The site on this lipoprotein from the Pseudomonas syringae group combines strand backbone, which needs hydrogen-bond partners, with hydrophobic side chains and nearby charges. The chemical problem for a nanobody is to cover the greasy surface without leaving polar groups unsatisfied. All structures and binding effects here are computed, not measured.

Target sequence: MEFSGWAIDTANQDAPKEIRLRLSGYKGTPTTFKDPVIVDRPDLVKVFNNEKLLKTGFALKADLSPLESGGYSVVIEIPGTTSSTLCQTKVLLVIE

Starting nanobody: QVQLVESGGGLVQAGGSLRLSCAVSGRLSIRSTRGWFRQAPGKEREFVAGIPPDPRIRYVADSAKGRFTISRDNAKNSVYLQMDSLKPEDTALYYCAAIRREGNIYSDDAGLFDYWGQGTQVTVSS

Co-folded model of the target and the binder:
Amino acid sequence: MEFSGWAIDTANQDAPKEIRLRLSGYKGTPTTFKDPVIVDRPDLVKVFNNEKLLKTGFALKADLSPLESGGYSVVIEIPGTTSSTLCQTKVLLVIE
Amino acid sequence: QVQLVESGGGLVQAGGSLRLSCAVSGRLSIRSTRGWFRQAPGKEREFVAGIPPDPRIRYVADSAKGRFTISRDNAKNSVYLQMDSLKPEDTALYYCAAIRREGNIYSDDAGLFDYWGQGTQVTVSS
Repeated sequence: MEFSGWAIDTANQDAPKEIRLRLSGYKGTPTTFKDPVIVDRPDLVKVFNNEKLLKTGFALKADLSPLESGGYSVVIEIPGTTSSTLCQTKVLLVIE
Repeated sequence: QVQLVESGGGLVQAGGSLRLSCAVSGRLSIRSTRGWFRQAPGKEREFVAGIPPDPRIRYVADSAKGRFTISRDNAKNSVYLQMDSLKPEDTALYYCAAIRREGNIYSDDAGLFDYWGQGTQVTVSS
């Protein structure tokens, strides 16, 4: 499964240095995936009029075969030095 | 050349149901991801639901959770959106869309969808 989207470090109005993906089910520890491919987003540079946002797109390959059936919240994590910023997407992933 | 043609839109009262269909013609692999977007007047186009080639997987916007179900029929190269418990807020032009690249791709970003239909109007009266 490839997850594709974009993220902005709103504190610095910049591309985040690292992006992780969390899939959170009803119970248990969220499953986290790391090290996406970074994708240029010149459209976001134009929309926000900010050249620092070019490298805000991502594509992340994740193996979903270990996941049980159910609904999963899709959360974008931007790790920090002491804590992570979590961006809850408005999309539910359903595995049947 | 690939064409996506939506059908099944119409006028329905709140609480009612509609089923949208999207027929795909031309050379688009059945191993591509398909989706539905919508756009209400004066608003930006928004993601509704997506369905990758993996038969286990669907994804749906929170606003449609529990009410809308996306499905596909690979033999007919078609994708469907069953819409139940419709609300006036669901009034919009509904677009079928597809990603050209093969594989299981999760995205709610319209910029990743290469092919688009002309849309079918859904109007929900109170």

Numbering runs sequentially along each chain rather than by an antibody scheme. The binder's CDR2 and adjoining framework pair backbone to backbone with target residues Lys90 to Glu96, while CDR3 pairs with target Glu2 and Ser4. Each step edits the baseline, the best design so far, and is compared with it.

## Step 1: Y59D + N104R

Y59D + N104R is predicted to destabilize the complex severely. In the baseline, binder Tyr59 rests on target Val91 and Leu93, and binder Asn104 lies against target Met1. The variant has no reliable pose. A carboxylate among hydrophobic residues is plausibly costly, but the edits cannot be judged separately.

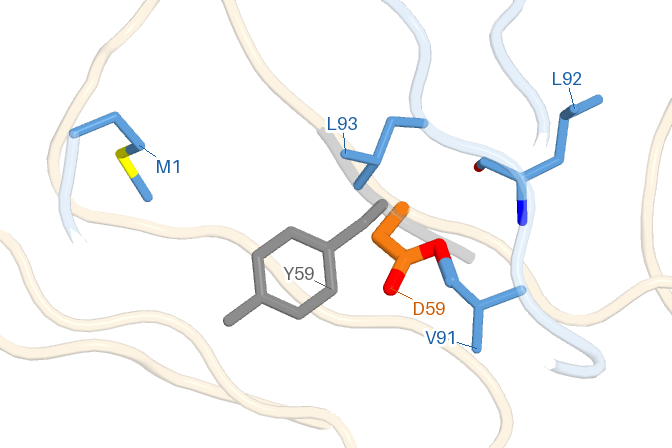
Y59D near target Met1, Val91, Leu92 and Leu93, with the old side chain gray, the new one orange and target residues blue. Here and below, any dashes link polar atoms that lie close in one sampled model; the discussion ignores those that don't recur across predictions.

## Step 2: I105L

I105L is predicted to be neutral, so the baseline stands. In CDR3, Ile105 only grazes target Met1 and Glu2. Leucine settles against Glu2, but binder Tyr106 loses touch with target Val74, and the changes may cancel.

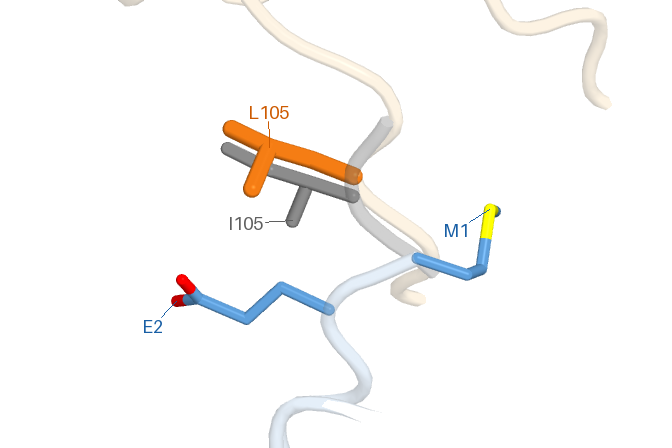
I105L beside target Met1 and Glu2.

## Step 3: I105P

I105P gives a predicted loss. Proline only brushes target Glu2, and binder Ser107 loses its hydrogen bond to the target Ser4 backbone. Binder Tyr106 gains a bond to Ser4, but packing on target Val74 and Leu92 disappears. The rigid ring may distort this strand-pairing segment.

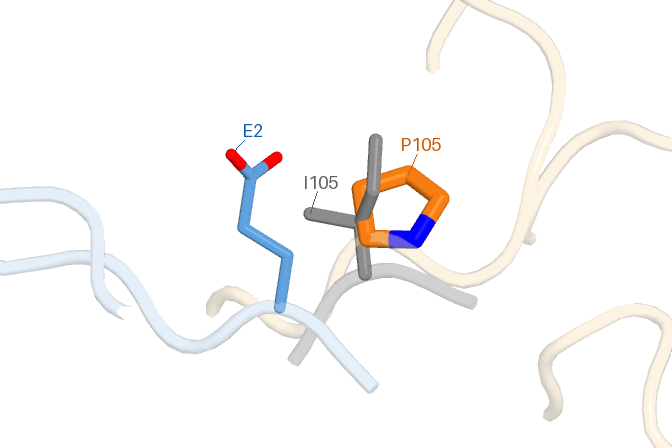
I105P beside target Glu2.

## Step 4: Y59F

The calculation favors Y59F, which enters the baseline. This CDR2 ring keeps target Val91 and Leu93 and now also reaches Met1 and Phe3, although neighboring binder residues give up some packing. Without its hydroxyl, the ring can probably sit deeper in the hydrophobic patch.

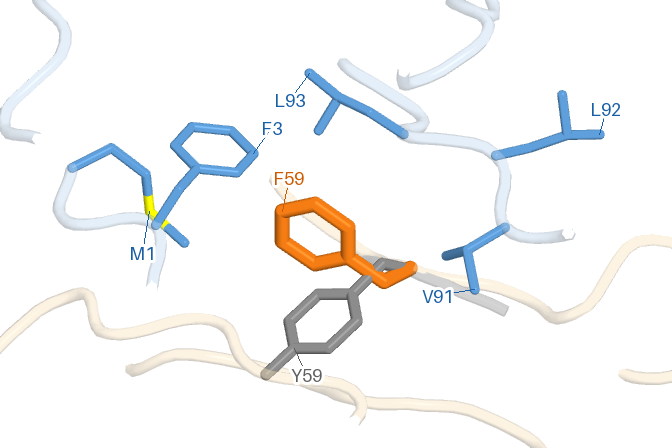
Y59F among target Met1, Phe3, Val91, Leu92 and Leu93.

## Step 5: F59L + R101W

A large predicted loss follows F59L + R101W. Leucine keeps target Val91 and Leu93 but falls short of Met1 and Phe3. In CDR3, tryptophan gives up the salt bridge from Arg101 to target Glu2 and finds no lasting partner. Either change could be responsible.

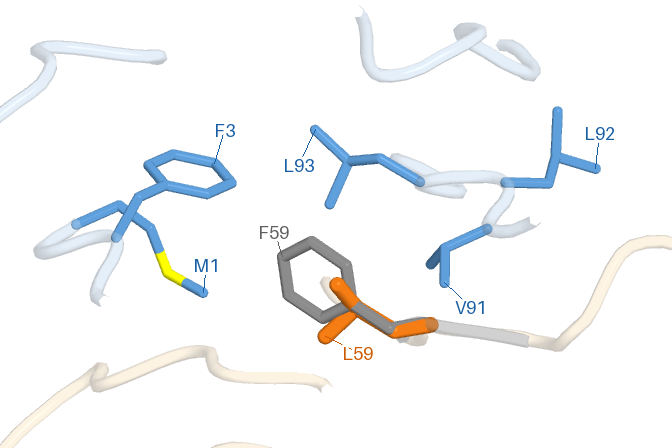
F59L among target Met1, Phe3, Val91, Leu92 and Leu93.

## Step 6: P52T + D109L

P52T + D109L is computed to be unfavorable. Threonine in CDR2 touches target Met1, as proline does. In CDR3, Leu109 trades a salt bridge with target Arg41 for packing on Gly5 and Trp6. That may be a poor exchange, though losing proline's rigidity could also matter.

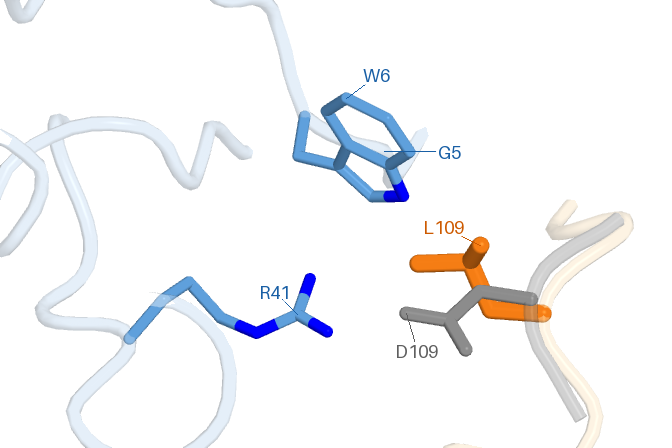
D109L near target Gly5, Trp6 and Arg41.

## Step 7: Y106F

With Y106F, the predicted effect is neutral and the baseline keeps tyrosine. Both residues pack on target Phe3 and Val91 and form backbone hydrogen bonds with Glu2 and Ser4. The hydroxyl at this CDR3 position therefore seems dispensable.

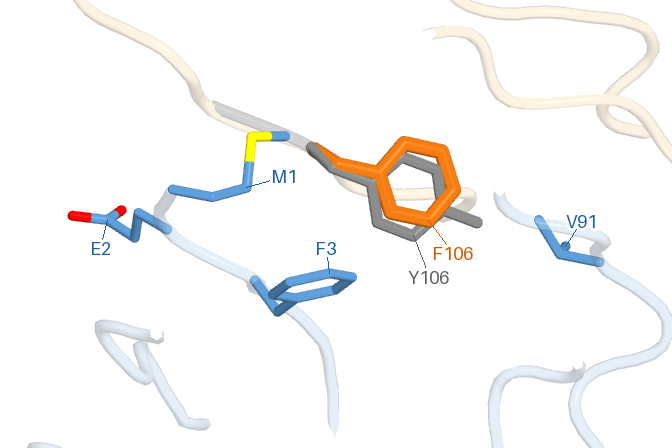
Y106F near target Met1, Glu2, Phe3 and Val91.

## Step 8: R58P

R58P is strongly disfavored by the calculation. Binder Arg58 pairs through its backbone with target Val94, whereas the variant cannot be placed with confidence. Proline has no amide hydrogen and fits strands poorly, so it probably breaks the CDR2 pairing.

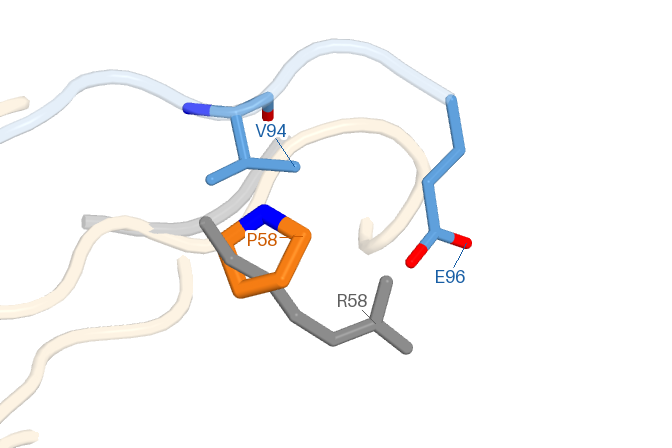
R58P, laid onto the earlier design's pose, beside target Val94 and Glu96.

## Step 9: F59V

F59V is predicted to be deleterious. Of the target residues under the phenylalanine ring, valine keeps Val91 and loses Met1, Phe3 and Leu93. It is hydrophobic but apparently too short to span the patch.

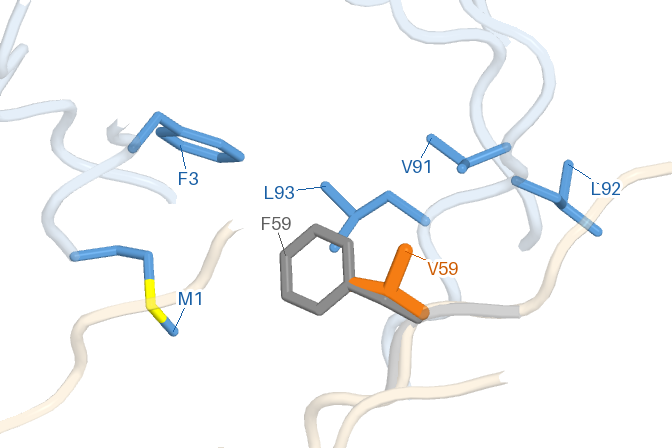
F59V among target Met1, Phe3, Val91, Leu92 and Leu93.

## Step 10: I105L

I105L, now alongside Phe59, yields a predicted gain and is carried forward. Both isomers lie against target Glu2, and binder Tyr106 loses contact with target Val91, so the contacts do not explain the gain. Comparison with step 2 suggests that this edit depends on its background.

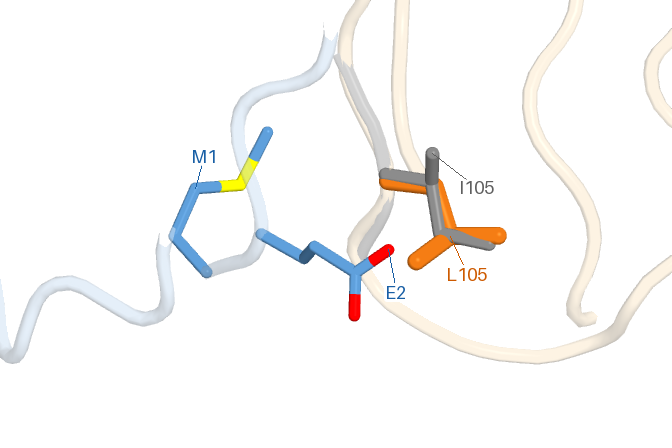
I105L next to target Met1 and Glu2.

## Step 11: S107Y

The calculation disfavors S107Y. Tyrosine still touches target Ser4, but the hydrogen bond from binder Ser107 to that residue's backbone is gone. The long side chain presumably cannot put its hydroxyl where serine does.

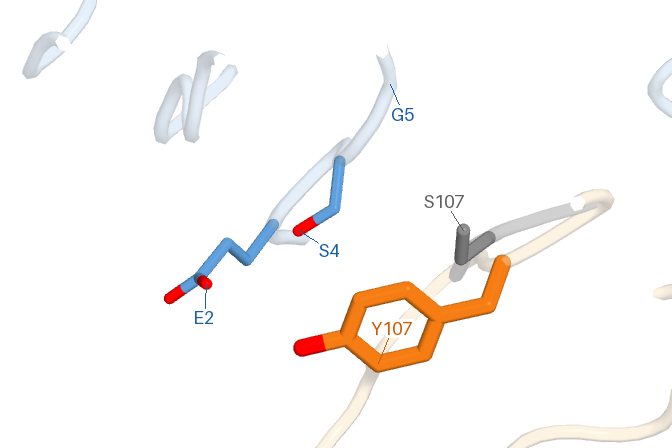
S107Y near target Glu2, Ser4 and Gly5.

## Step 12: F59Y + D108N

F59Y + D108N is predicted to destabilize the complex. Tyr59 withdraws from target Met1 and Phe3, while Asn108 in CDR3 packs on target Val91, which aspartate only skims. Binder Ser107 also releases target Ser4. Step 4 makes the restored hydroxyl the likelier cause, but this pair does not isolate it.

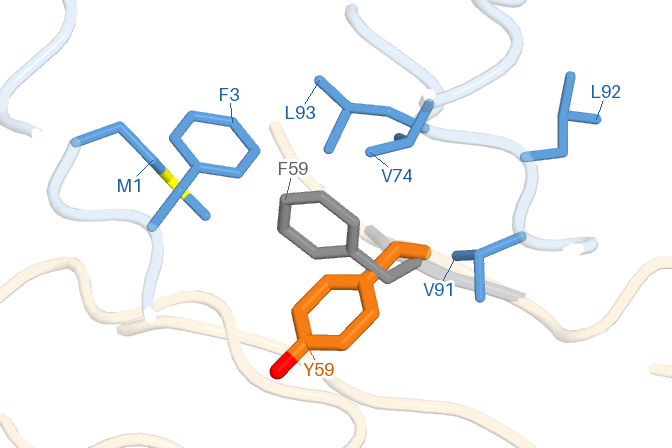
F59Y among target Met1, Phe3, Val74, Val91, Leu92 and Leu93.

## Step 13: L112R

L112R is computed to be favorable and joins the baseline. Leu112 in CDR3 packs on target Ser4, while arginine hardly reaches it and forms no salt bridge with the target. A polar side chain may suit this peripheral position, but the contacts offer no clear reason.

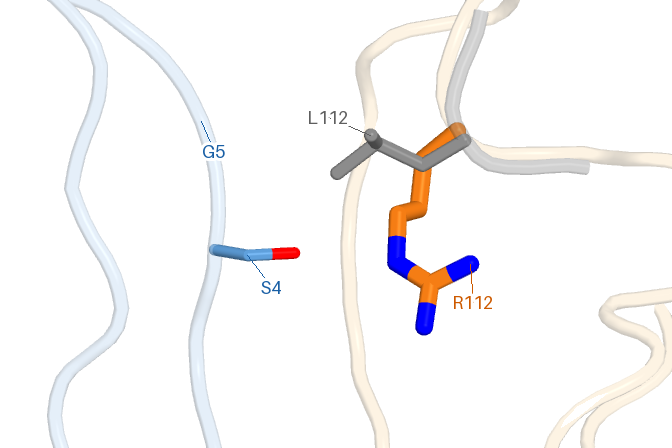
L112R near target Ser4 and Gly5.

## Step 14: S107A

S107A brings a predicted loss. Removing the hydroxyl removes the hydrogen bond to the target Ser4 backbone, and new contacts from binder Tyr106 and Asp108 apparently do not compensate. With both larger and smaller replacements disfavored, serine's bond looks valuable.

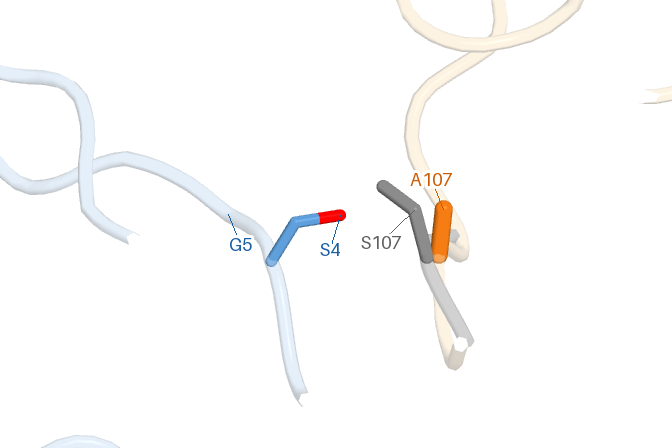
S107A near target Ser4 and Gly5.

## Step 15: F59Y

F59Y alone is computed to be unfavorable. The ring again loses target Met1 and Phe3. Binder Tyr106 picks up target Met1, Val74 and Val91, but binder Ser107 loses its hydrogen bond. This supports the inference that the patch accommodates a hydroxyl at position 59 poorly.

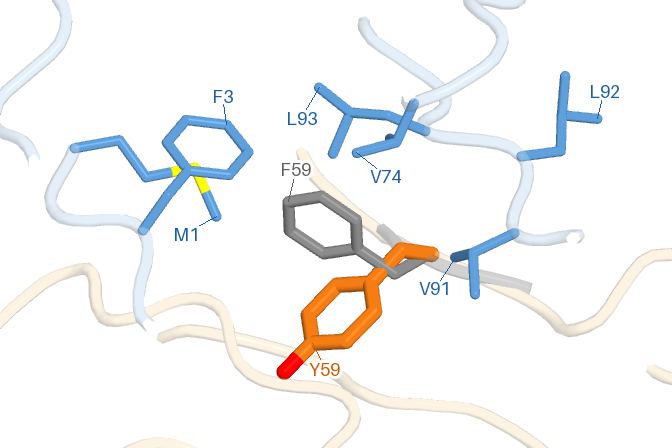
F59Y near target Met1, Phe3, Val74, Val91, Leu92 and Leu93.

## Step 16: R58W + R101S

The prediction for R58W + R101S is a loss. Binder Trp58 preserves the backbone pairing with target Val94, packs on that residue and adds a hydrogen bond to Glu96. Ser101, however, abandons the salt bridge to target Glu2. As in step 5, that bridge is a suspect, though neither edit is tested alone.

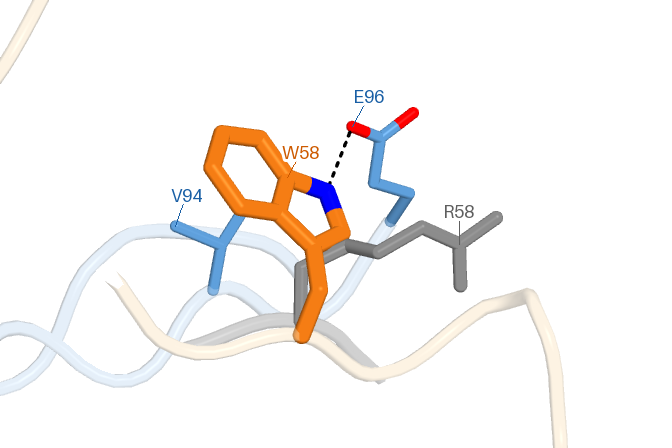
R58W beside target Val94 and Glu96.

## Step 17: D108N + G111E

D108N + G111E is predicted to be beneficial, and both edits are kept. Asn108, like aspartate, only skirts target Thr89 and Val91, while binder Tyr106 regains Val91. Gly111 in CDR3 has no stable target contact, and its replacement sits near target Asp43, where like charges should repel. The contacts leave the gain largely unexplained, and neither edit can take the credit.

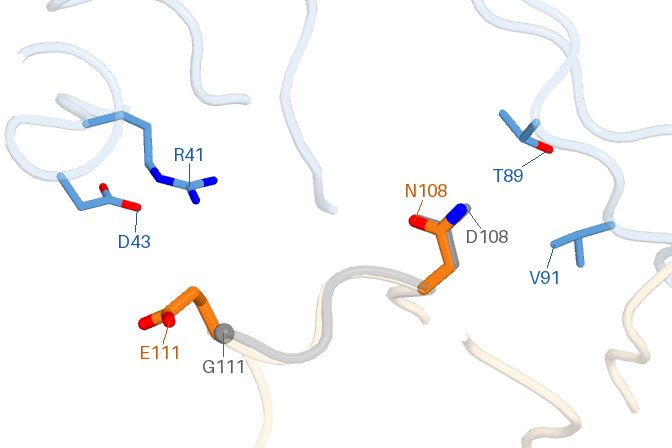
D108N + G111E near target Arg41, Asp43, Thr89 and Val91.

## Step 18: Y106R

Y106R produces a large predicted loss. Arginine retains the backbone bonds to target Glu2 and Ser4 and touches Met1 and Phe3, but leaves Val91. Binder Phe59 also loses target Phe3 and Val91, and binder Ser107 loses its hydrogen bond. Replacing a ring with a charge probably disrupts the shared hydrophobic core.

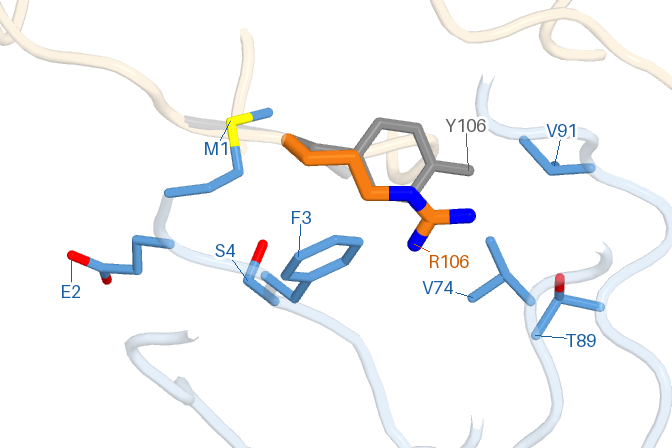
Y106R among target Met1, Glu2, Phe3, Ser4, Val74, Thr89 and Val91.

## Step 19: N104F

N104F is disfavored by the calculation. Like asparagine, phenylalanine at this CDR3 position lies on target Met1 and pairs with the Glu2 backbone. The contacts do not account for the loss, although asparagine may better suit the loop's shape.

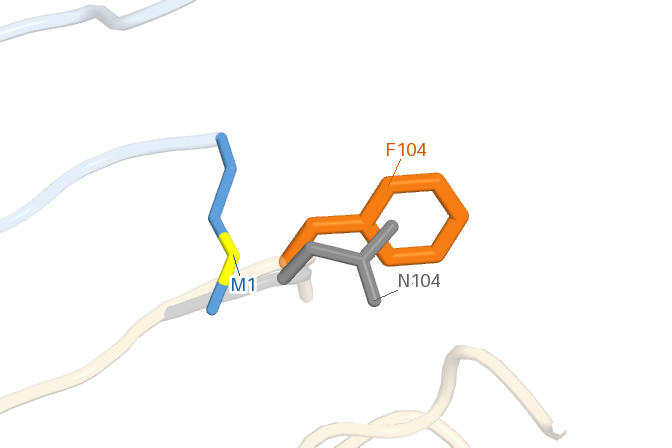
N104F beside target Met1.

## What the target wants

The best design is the baseline from step 17, carrying Y59F + I105L + D108N + G111E + L112R. It shows a large predicted gain over the start, with a confidently modelled interface.

Final nanobody: QVQLVESGGGLVQAGGSLRLSCAVSGRLSIRSTRGWFRQAPGKEREFVAGIPPDPRIRFVADSAKGRFTISRDNAKNSVYLQMDSLKPEDTALYYCAAIRREGNLYSNDAERFDYWGQGTQVTVSS

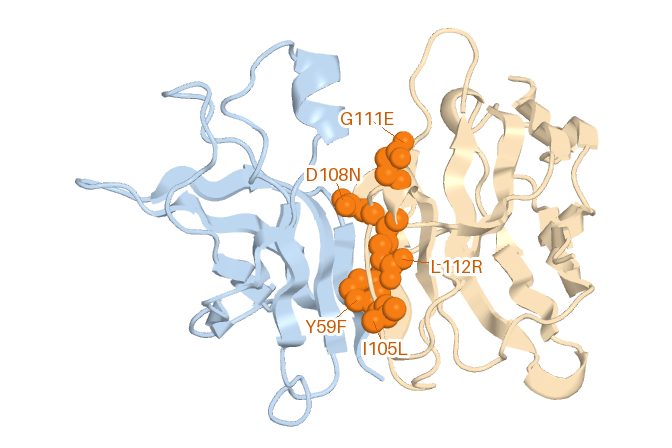
The final complex, with the target pale blue, the binder pale orange and side chains that differ from the start as orange spheres.

The predictions favor a binder that pairs with both target segments: binder positions 56, 58, 60 and 62 along target Lys90 to Glu96, and positions 104 and 106 along target Glu2 and Ser4. Between these, they favor phenylalanine at binder position 59, covering target Met1, Phe3, Val74, Val91 and Leu93, and either tyrosine or phenylalanine at 106.

Around that core, the calculation prefers serine at 107 for the target Ser4 backbone, and asparagine over phenylalanine at 104. Salt bridges from binder Arg101 to target Glu2 and from binder Asp109 to target Arg41 appear worth keeping, although they are only ever removed alongside other edits. Leu105, Arg112 and the Asn108 and Glu111 pair are favored in this background without a clear structural reason.

The changes to avoid, by these predictions, are proline at 58 or 105, a hydroxyl-bearing ring or a small side chain at 59, and charge within the hydrophobic core.